Mutating a nanobody against a RelE/ParE family toxin

The surface that this nanobody covered was largely helical, with hydrophobic side chains bordered by polar and charged ones and a short strand along one edge. It belonged to a type II toxin-antitoxin system RelE/ParE family toxin from Flavobacteriaceae.

Target sequence: MGVYKLSSKASVDIAEIFEYGISKFGLNQARYYLKEMEECFTMLPVRPELRREAFYLYKSLYRYRFKSHVIFYTLDGNEAFIIRVLGQYMDFSKHI

Starting nanobody: QVQLVESGGGSVQAGGSLRLSCAASGNFGILDRIGWFRQAPGKEREGVAALRTDGSSTYYADSVKGRFTVSLDNAKNTVYLQMNSLKPEDTALYYCAANILLNVNLLGGPGGANYWGQGTQVTVSA

The two are predicted to dock like this:
Amino acid sequence: MGVYKLSSKASVDIAEIFEYGISKFGLNQARYYLKEMEECFTMLPVRPELRREAFYLYKSLYRYRFKSHVIFYTLDGNEAFIIRVLGQYMDFSKHI
Amino acid sequence: QVQLVESGGGSVQAGGSLRLSCAASGNFGILDRIGWFRQAPGKEREGVAALRTDGSSTYYADSVKGRFTVSLDNAKNTVYLQMNSLKPEDTALYYCAANILLNVNLLGGPGGANYWGQGTQVTVSA
Repeated sequence: MGVYKLSSKASVDIAEIFEYGISKFGLNQARYYLKEMEECFTMLPVRPELRREAFYLYKSLYRYRFKSHVIFYTLDGNEAFIIRVLGQYMDFSKHI
Repeated sequence: QVQLVESGGGSVQAGGSLRLSCAASGNFGILDRIGWFRQAPGKEREGVAALRTDGSSTYYADSVKGRFTVSLDNAKNTVYLQMNSLKPEDTALYYCAANILLNVNLLGGPGGANYWGQGTQVTVSA
């Protein structure tokens, strides 16, 4: 498995997603979603075929759809740098 | 919803002591690690000290080992930073920070914290 790091904005995104999940679905379900999201972050650098280019937003930016969210990231070897985690219906150009 | 509120900052002469407090409100039980960062003018924010909320470990930056002690009062959901033998180079804005991710070191990178306080100023005069 690869490694990952988070931008400061991505860390805030994840906290907001988690808190929303708690209020909507309860703590256990929110924890499970967060666990699966972290597993996804470690998978991205070792599965580069899954990436989709988002260069229209920012140079060398990739995206990957994870359930109801889109993960925006860059790659450096075996490491993914997570830029943002945004809801799938958001206007990405306003948030990147 | 976790909010972190720092207090206890102030001015002190070199060699003196201060104790910072970080009161955590909201769902404290979701936090994995909580600790302290600092940022001096013109410098990058750096990790100072942290602990796991289950009491299993503590961590200190080399520059503060032996002088600073981080601790947790579970009854008050409050983390303390006891700062002894203060030096002018300890002058900075001190931030409380916490994370919820089990596989991320709170002090290990720009996104290690999911929650931040507003900061409290510590000034150490020669």

All structures and binding changes were computed, and none was measured in the lab. Residues are numbered sequentially along each chain, not by an antibody scheme. Each design was made from the running best and compared with it.

The first design was V104->F, in CDR3, where the valine packed against Y4 on the target's strand. The variant was predicted to lose affinity. It had no reliable pose, so the cause was unclear, though the loop may have lacked room for a ring.

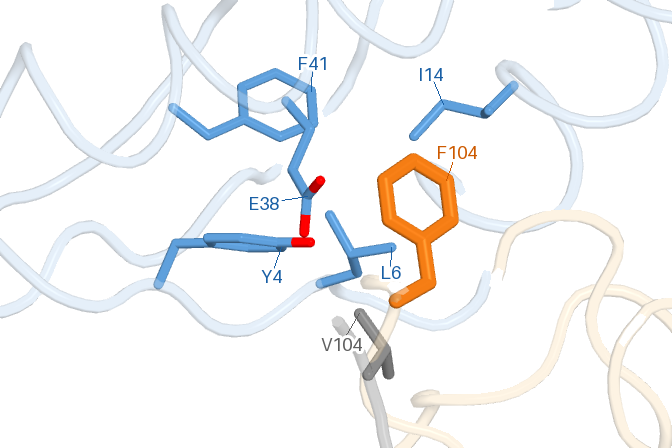
V104->F near target Y4, L6 and E38, with the old side chain gray, the new one orange and target residues blue. Dashes in these pictures mark polar contacts in a single prediction; the text follows the consensus of the predictions, so the two can differ.

L101->Y/G111->L/N114->H changed CDR3 more widely. L101 lay against target I14, L34 and E38, while the G111 backbone and the N114 side chain hydrogen-bonded to target S11. The computed verdict was a severely impaired binder. No dependable pose emerged; the added bulk may have crowded the interface, but no single mutation could be blamed.

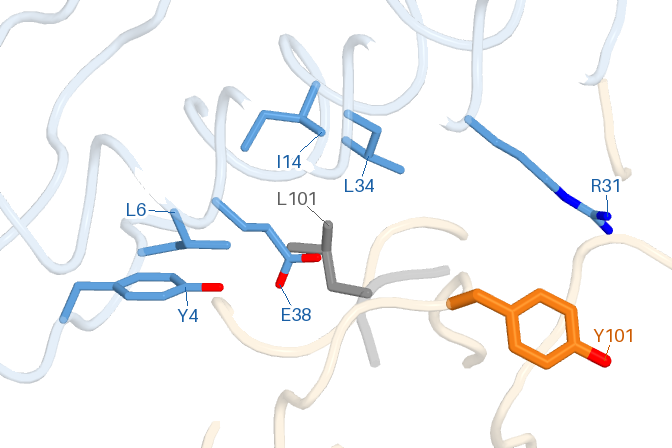
L101->Y, laid onto the earlier pose, near target I14, L34 and E38.

N103->S shortened a CDR3 residue that only grazed target Y4 and E38. Following this mutation, the nanobody was expected to bind more weakly. Its placement became uncertain, hinting that asparagine supported the loop in a way its light contacts did not reveal.

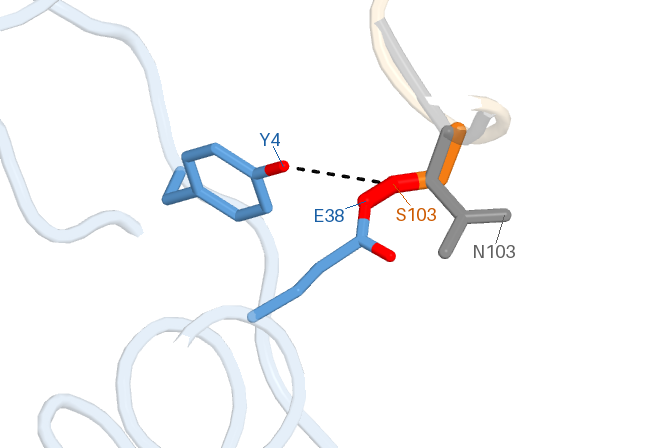
N103->S near target Y4 and E38.

I100->R replaced a CDR3 isoleucine resting on target F18 and L34. It greatly weakened predicted binding. The model found no convincing pose, and a long, charged side chain probably suited this hydrophobic patch poorly.

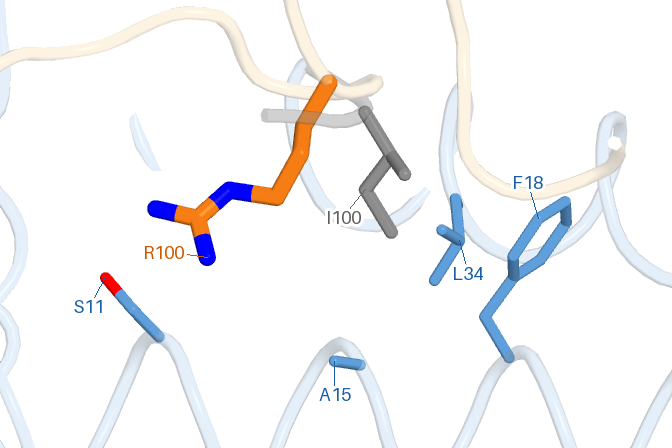
I100->R near target A15, F18 and L34.

L102->R altered a CDR3 leucine that just brushed target E38. The variant was predicted to gain affinity and became the running best. The arginine made no lasting target contact, so the contacts did not explain the gain, although a polar residue may have suited an exposed position.

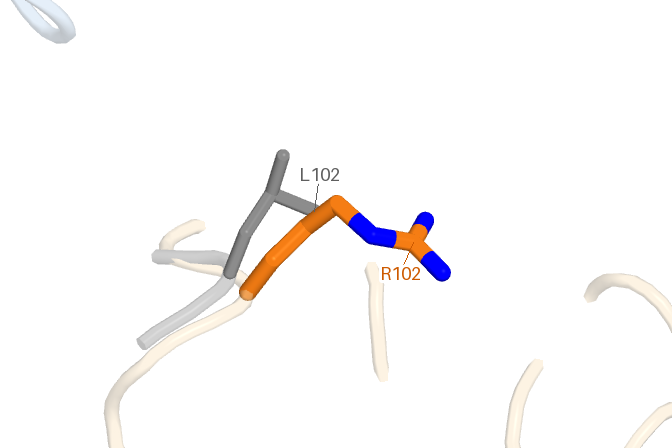
L102->R, with no target residue close enough to draw.

G112->N added a side chain where CDR3 skimmed target S11. The modelled verdict was an improved binder, and the mutation was carried forward. N112 hydrogen-bonded to the backbone of target L6, perhaps anchoring the loop to the strand. Binder L101 also reached target Y4, and the R102 backbone gained a hydrogen bond to target E38 as N103 lost one.

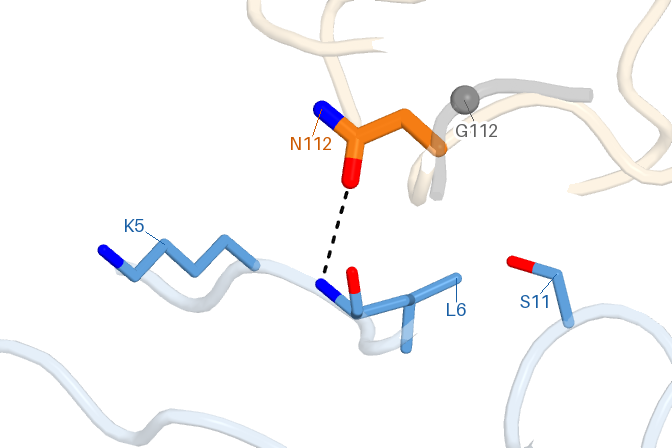
G112->N near target K5, L6 and S11.

V104->F was then tried with R102 and N112 in place, the valine still lying against target Y4. With this change, the nanobody was expected to bind far more weakly. No trustworthy pose formed, suggesting that this loop could not accommodate the ring either.

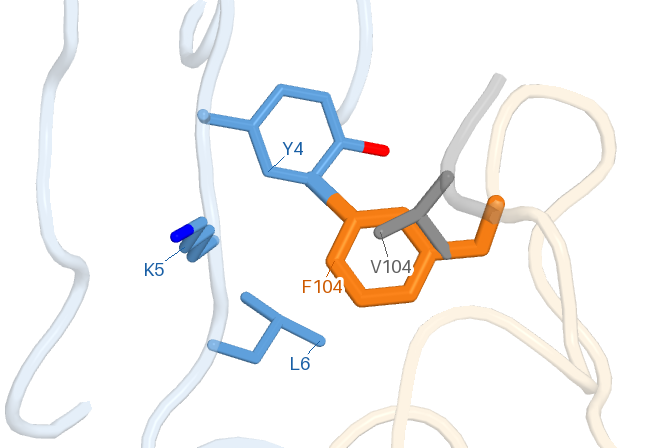
V104->F near target Y4, K5 and L6.

R33->K exchanged positive side chains at a CDR1 position with no stable target contact. It improved predicted binding and joined the running best. Lysine made no stable contact either, so any benefit was presumably indirect.

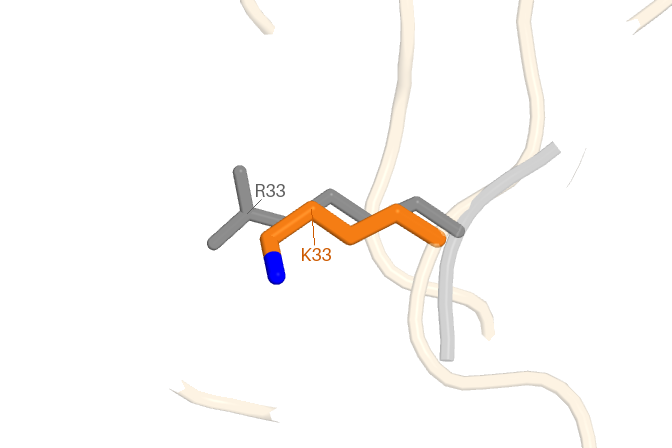
R33->K, with no target residue within drawing range.

V104->F was next made in the K33 background, where the valine again touched target Y4. The variant was predicted to lose much affinity. Its pose was unresolved, and the CDR1 change had apparently done nothing to help the ring fit.

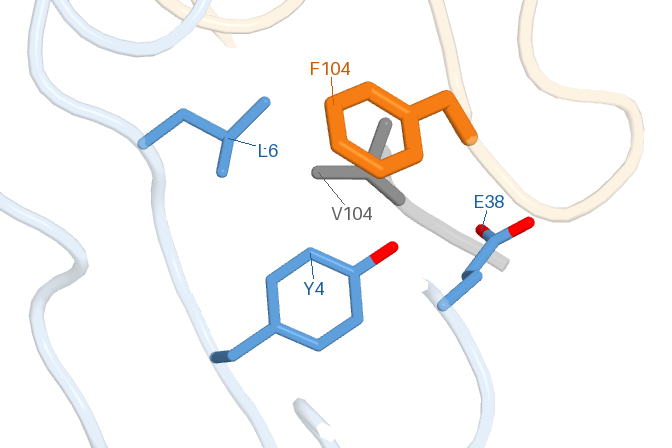
V104->F near target Y4, L6 and E38.

V104->F/G111->V/N112->G combined that mutation with changes further along CDR3. Beforehand, V104 touched target Y4, the G111 backbone bonded to target S11, and N112 bonded to the target L6 backbone. The computed verdict was an improved binder, and all three mutations were kept.

F104 packed against target Y4 and L6, and its backbone hydrogen-bonded to target E38. V111 and G112 made only glancing contacts, while the backbone of binder A113 now bonded to target S11. The changes at 111 and 112 may have reshaped the loop to admit the ring, but their separate roles were not isolated.

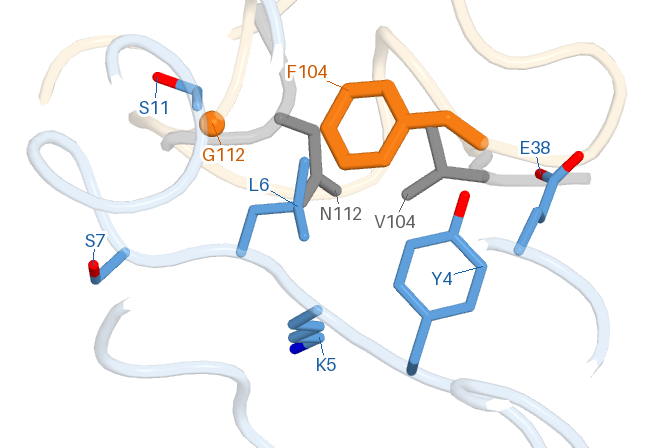
V104->F/N112->G near target Y4, L6, S11 and E38.

G29->D placed an acid in CDR1, where the glycine backbone hydrogen-bonded to target R31. After this mutation, the nanobody was expected to bind much more weakly. The bond survived, leaving the loss unexplained by contacts; the loop may have needed glycine's conformational freedom.

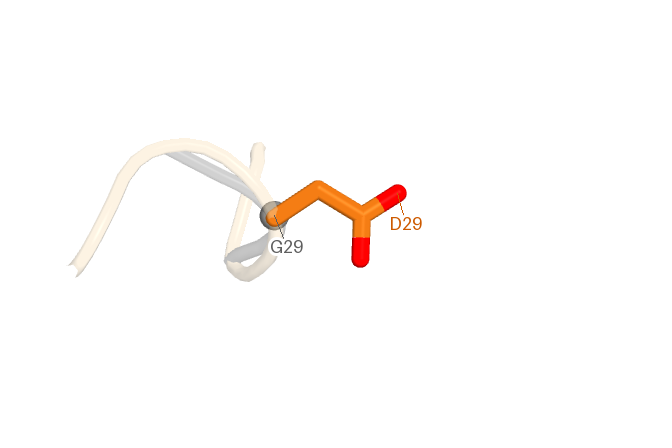
G29->D, with no target residue near enough to show.

N114->D changed the CDR3 amide that bonded to the backbone of target S11. It sharply weakened modelled binding, and no reliable pose remained. Aspartate resembles asparagine in shape but cannot donate a side-chain hydrogen bond, which this site probably required.

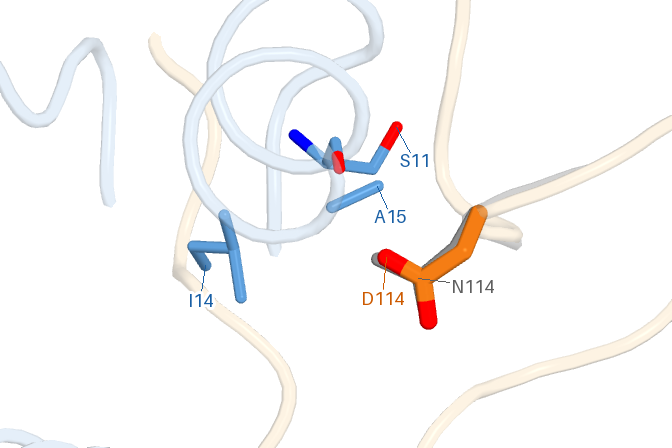
N114->D, laid onto the earlier pose, near target S11, I14 and A15.

F104->L removed the ring that packed on target Y4 and L6, at a position whose backbone bonded to target E38. The variant was predicted to lose a great deal of affinity. Leucine kept both packing partners but lost the hydrogen bond. Binder L101 and Y115 also parted from target F41 and A15, respectively, and new contacts from V111 and N114 did not compensate. The ring had probably helped position the whole loop.

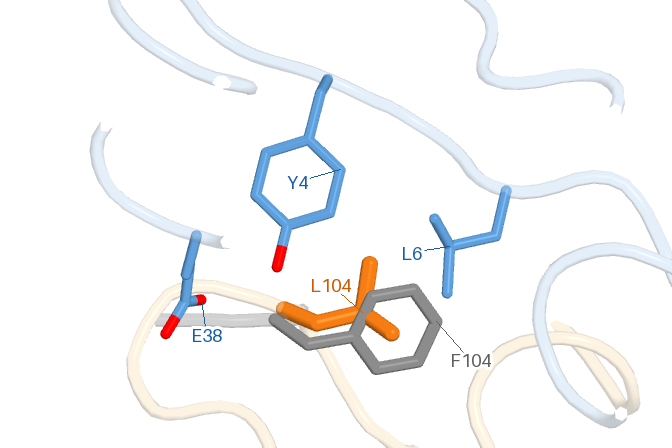
F104->L near target Y4, L6 and E38.

F104->S put a small polar residue in place of the same ring against target Y4 and L6. The modelled verdict was a badly impaired binder. Serine scarcely reached target Y4 and E38, and although binder P110 and V111 now packed on Y4, L101 again lost target F41. This too suggested that the reshaped loop depended on the ring.

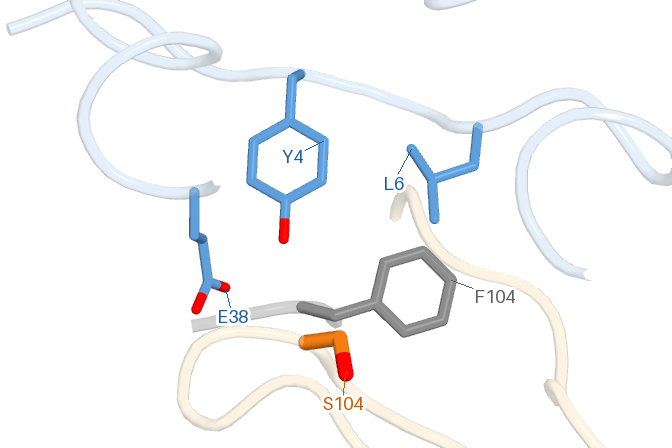
F104->S near target Y4, L6 and E38.

L101->D replaced a leucine by then nestled among target Y4, I14, L34, E38 and F41. Following the mutation, the nanobody was expected to bind far more weakly. It had no credible pose, plausibly because a negative charge would be buried among hydrophobic residues and beside a glutamate.

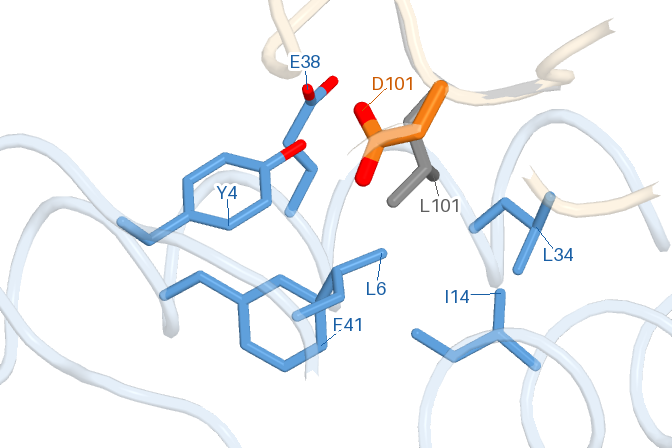
L101->D, laid onto the earlier pose, near target I14, L34, E38 and F41.

I100->Y enlarged a side chain that now contacted target I14, A15, F18 and L34. It greatly weakened predicted binding. The pose was uncertain, and the ring may have been too large for the space.

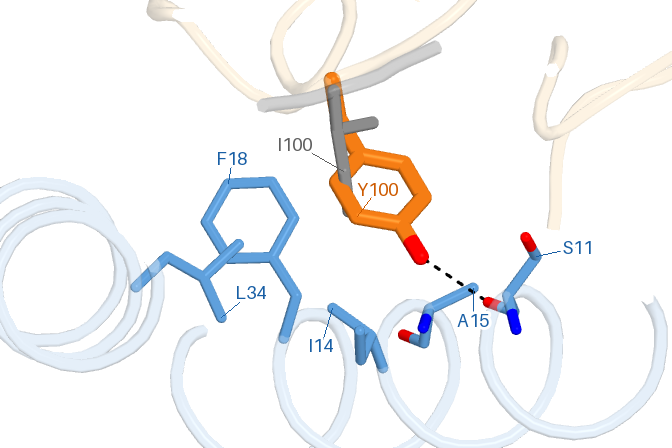
I100->Y near target I14, A15, F18 and L34.

I100->L changed only the branching of the side chain facing target I14, A15, F18 and L34. The variant was predicted to lose much affinity, again without a dependable pose. Since arginine, tyrosine and leucine all fared poorly, the site appeared to select isoleucine's shape as well as its hydrophobicity.

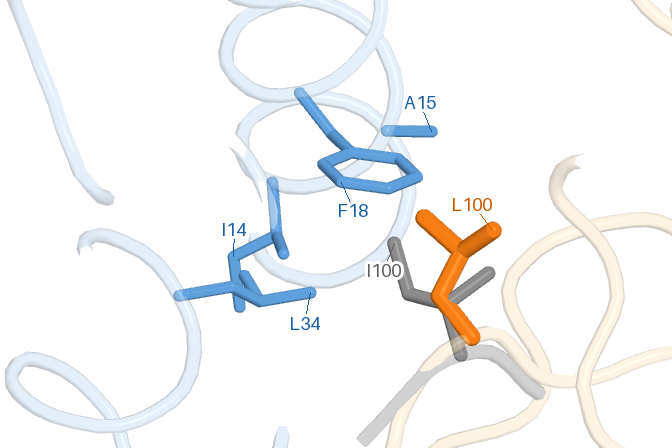
I100->L near target I14, A15, F18 and L34.

The best design overall carried R33->K/L102->R/V104->F/G111->V, with position 112 back to glycine. It was predicted to bind far better than the starting nanobody, and its interface was modelled with confidence.

Final nanobody: QVQLVESGGGSVQAGGSLRLSCAASGNFGILDKIGWFRQAPGKEREGVAALRTDGSSTYYADSVKGRFTVSLDNAKNTVYLQMNSLKPEDTALYYCAANILRNFNLLGGPVGANYWGQGTQVTVSA

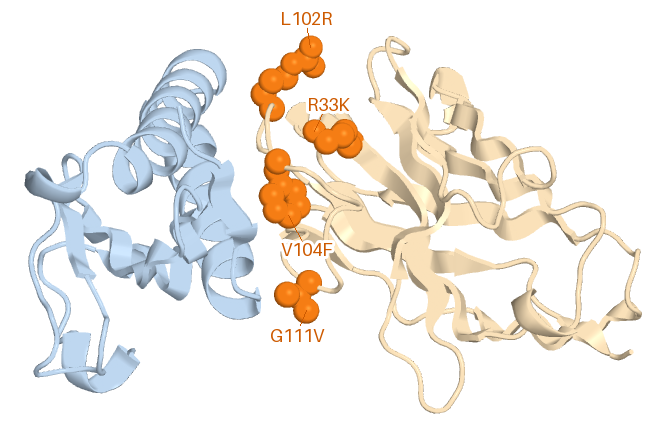
The final complex, with the target pale blue, the binder pale orange and side chains that differ from the start as orange spheres.

For this target, the predictions favored a hydrophobic CDR3 core: isoleucine at binder position 100 against target I14, A15, F18 and L34, and leucine at 101 reaching toward target Y4 and F41. They favored phenylalanine at 104 against target Y4 and L6, but only when accompanied by V111 and G112.

Around that core, the preferred arrangement had the binder backbone at 102 to 104 bonding to target E38, with A113 and the N114 amide holding target S11. The predictions also favored G29, K33, R102 and N103. Binder I30 on target F18, and Q1 and Y115 at target E19, completed the interface but were never varied. The changes to avoid were charge at 100 or 101, a different shape at 100, aspartate at 29 or 114, and a smaller side chain at 104 once the ring was seated.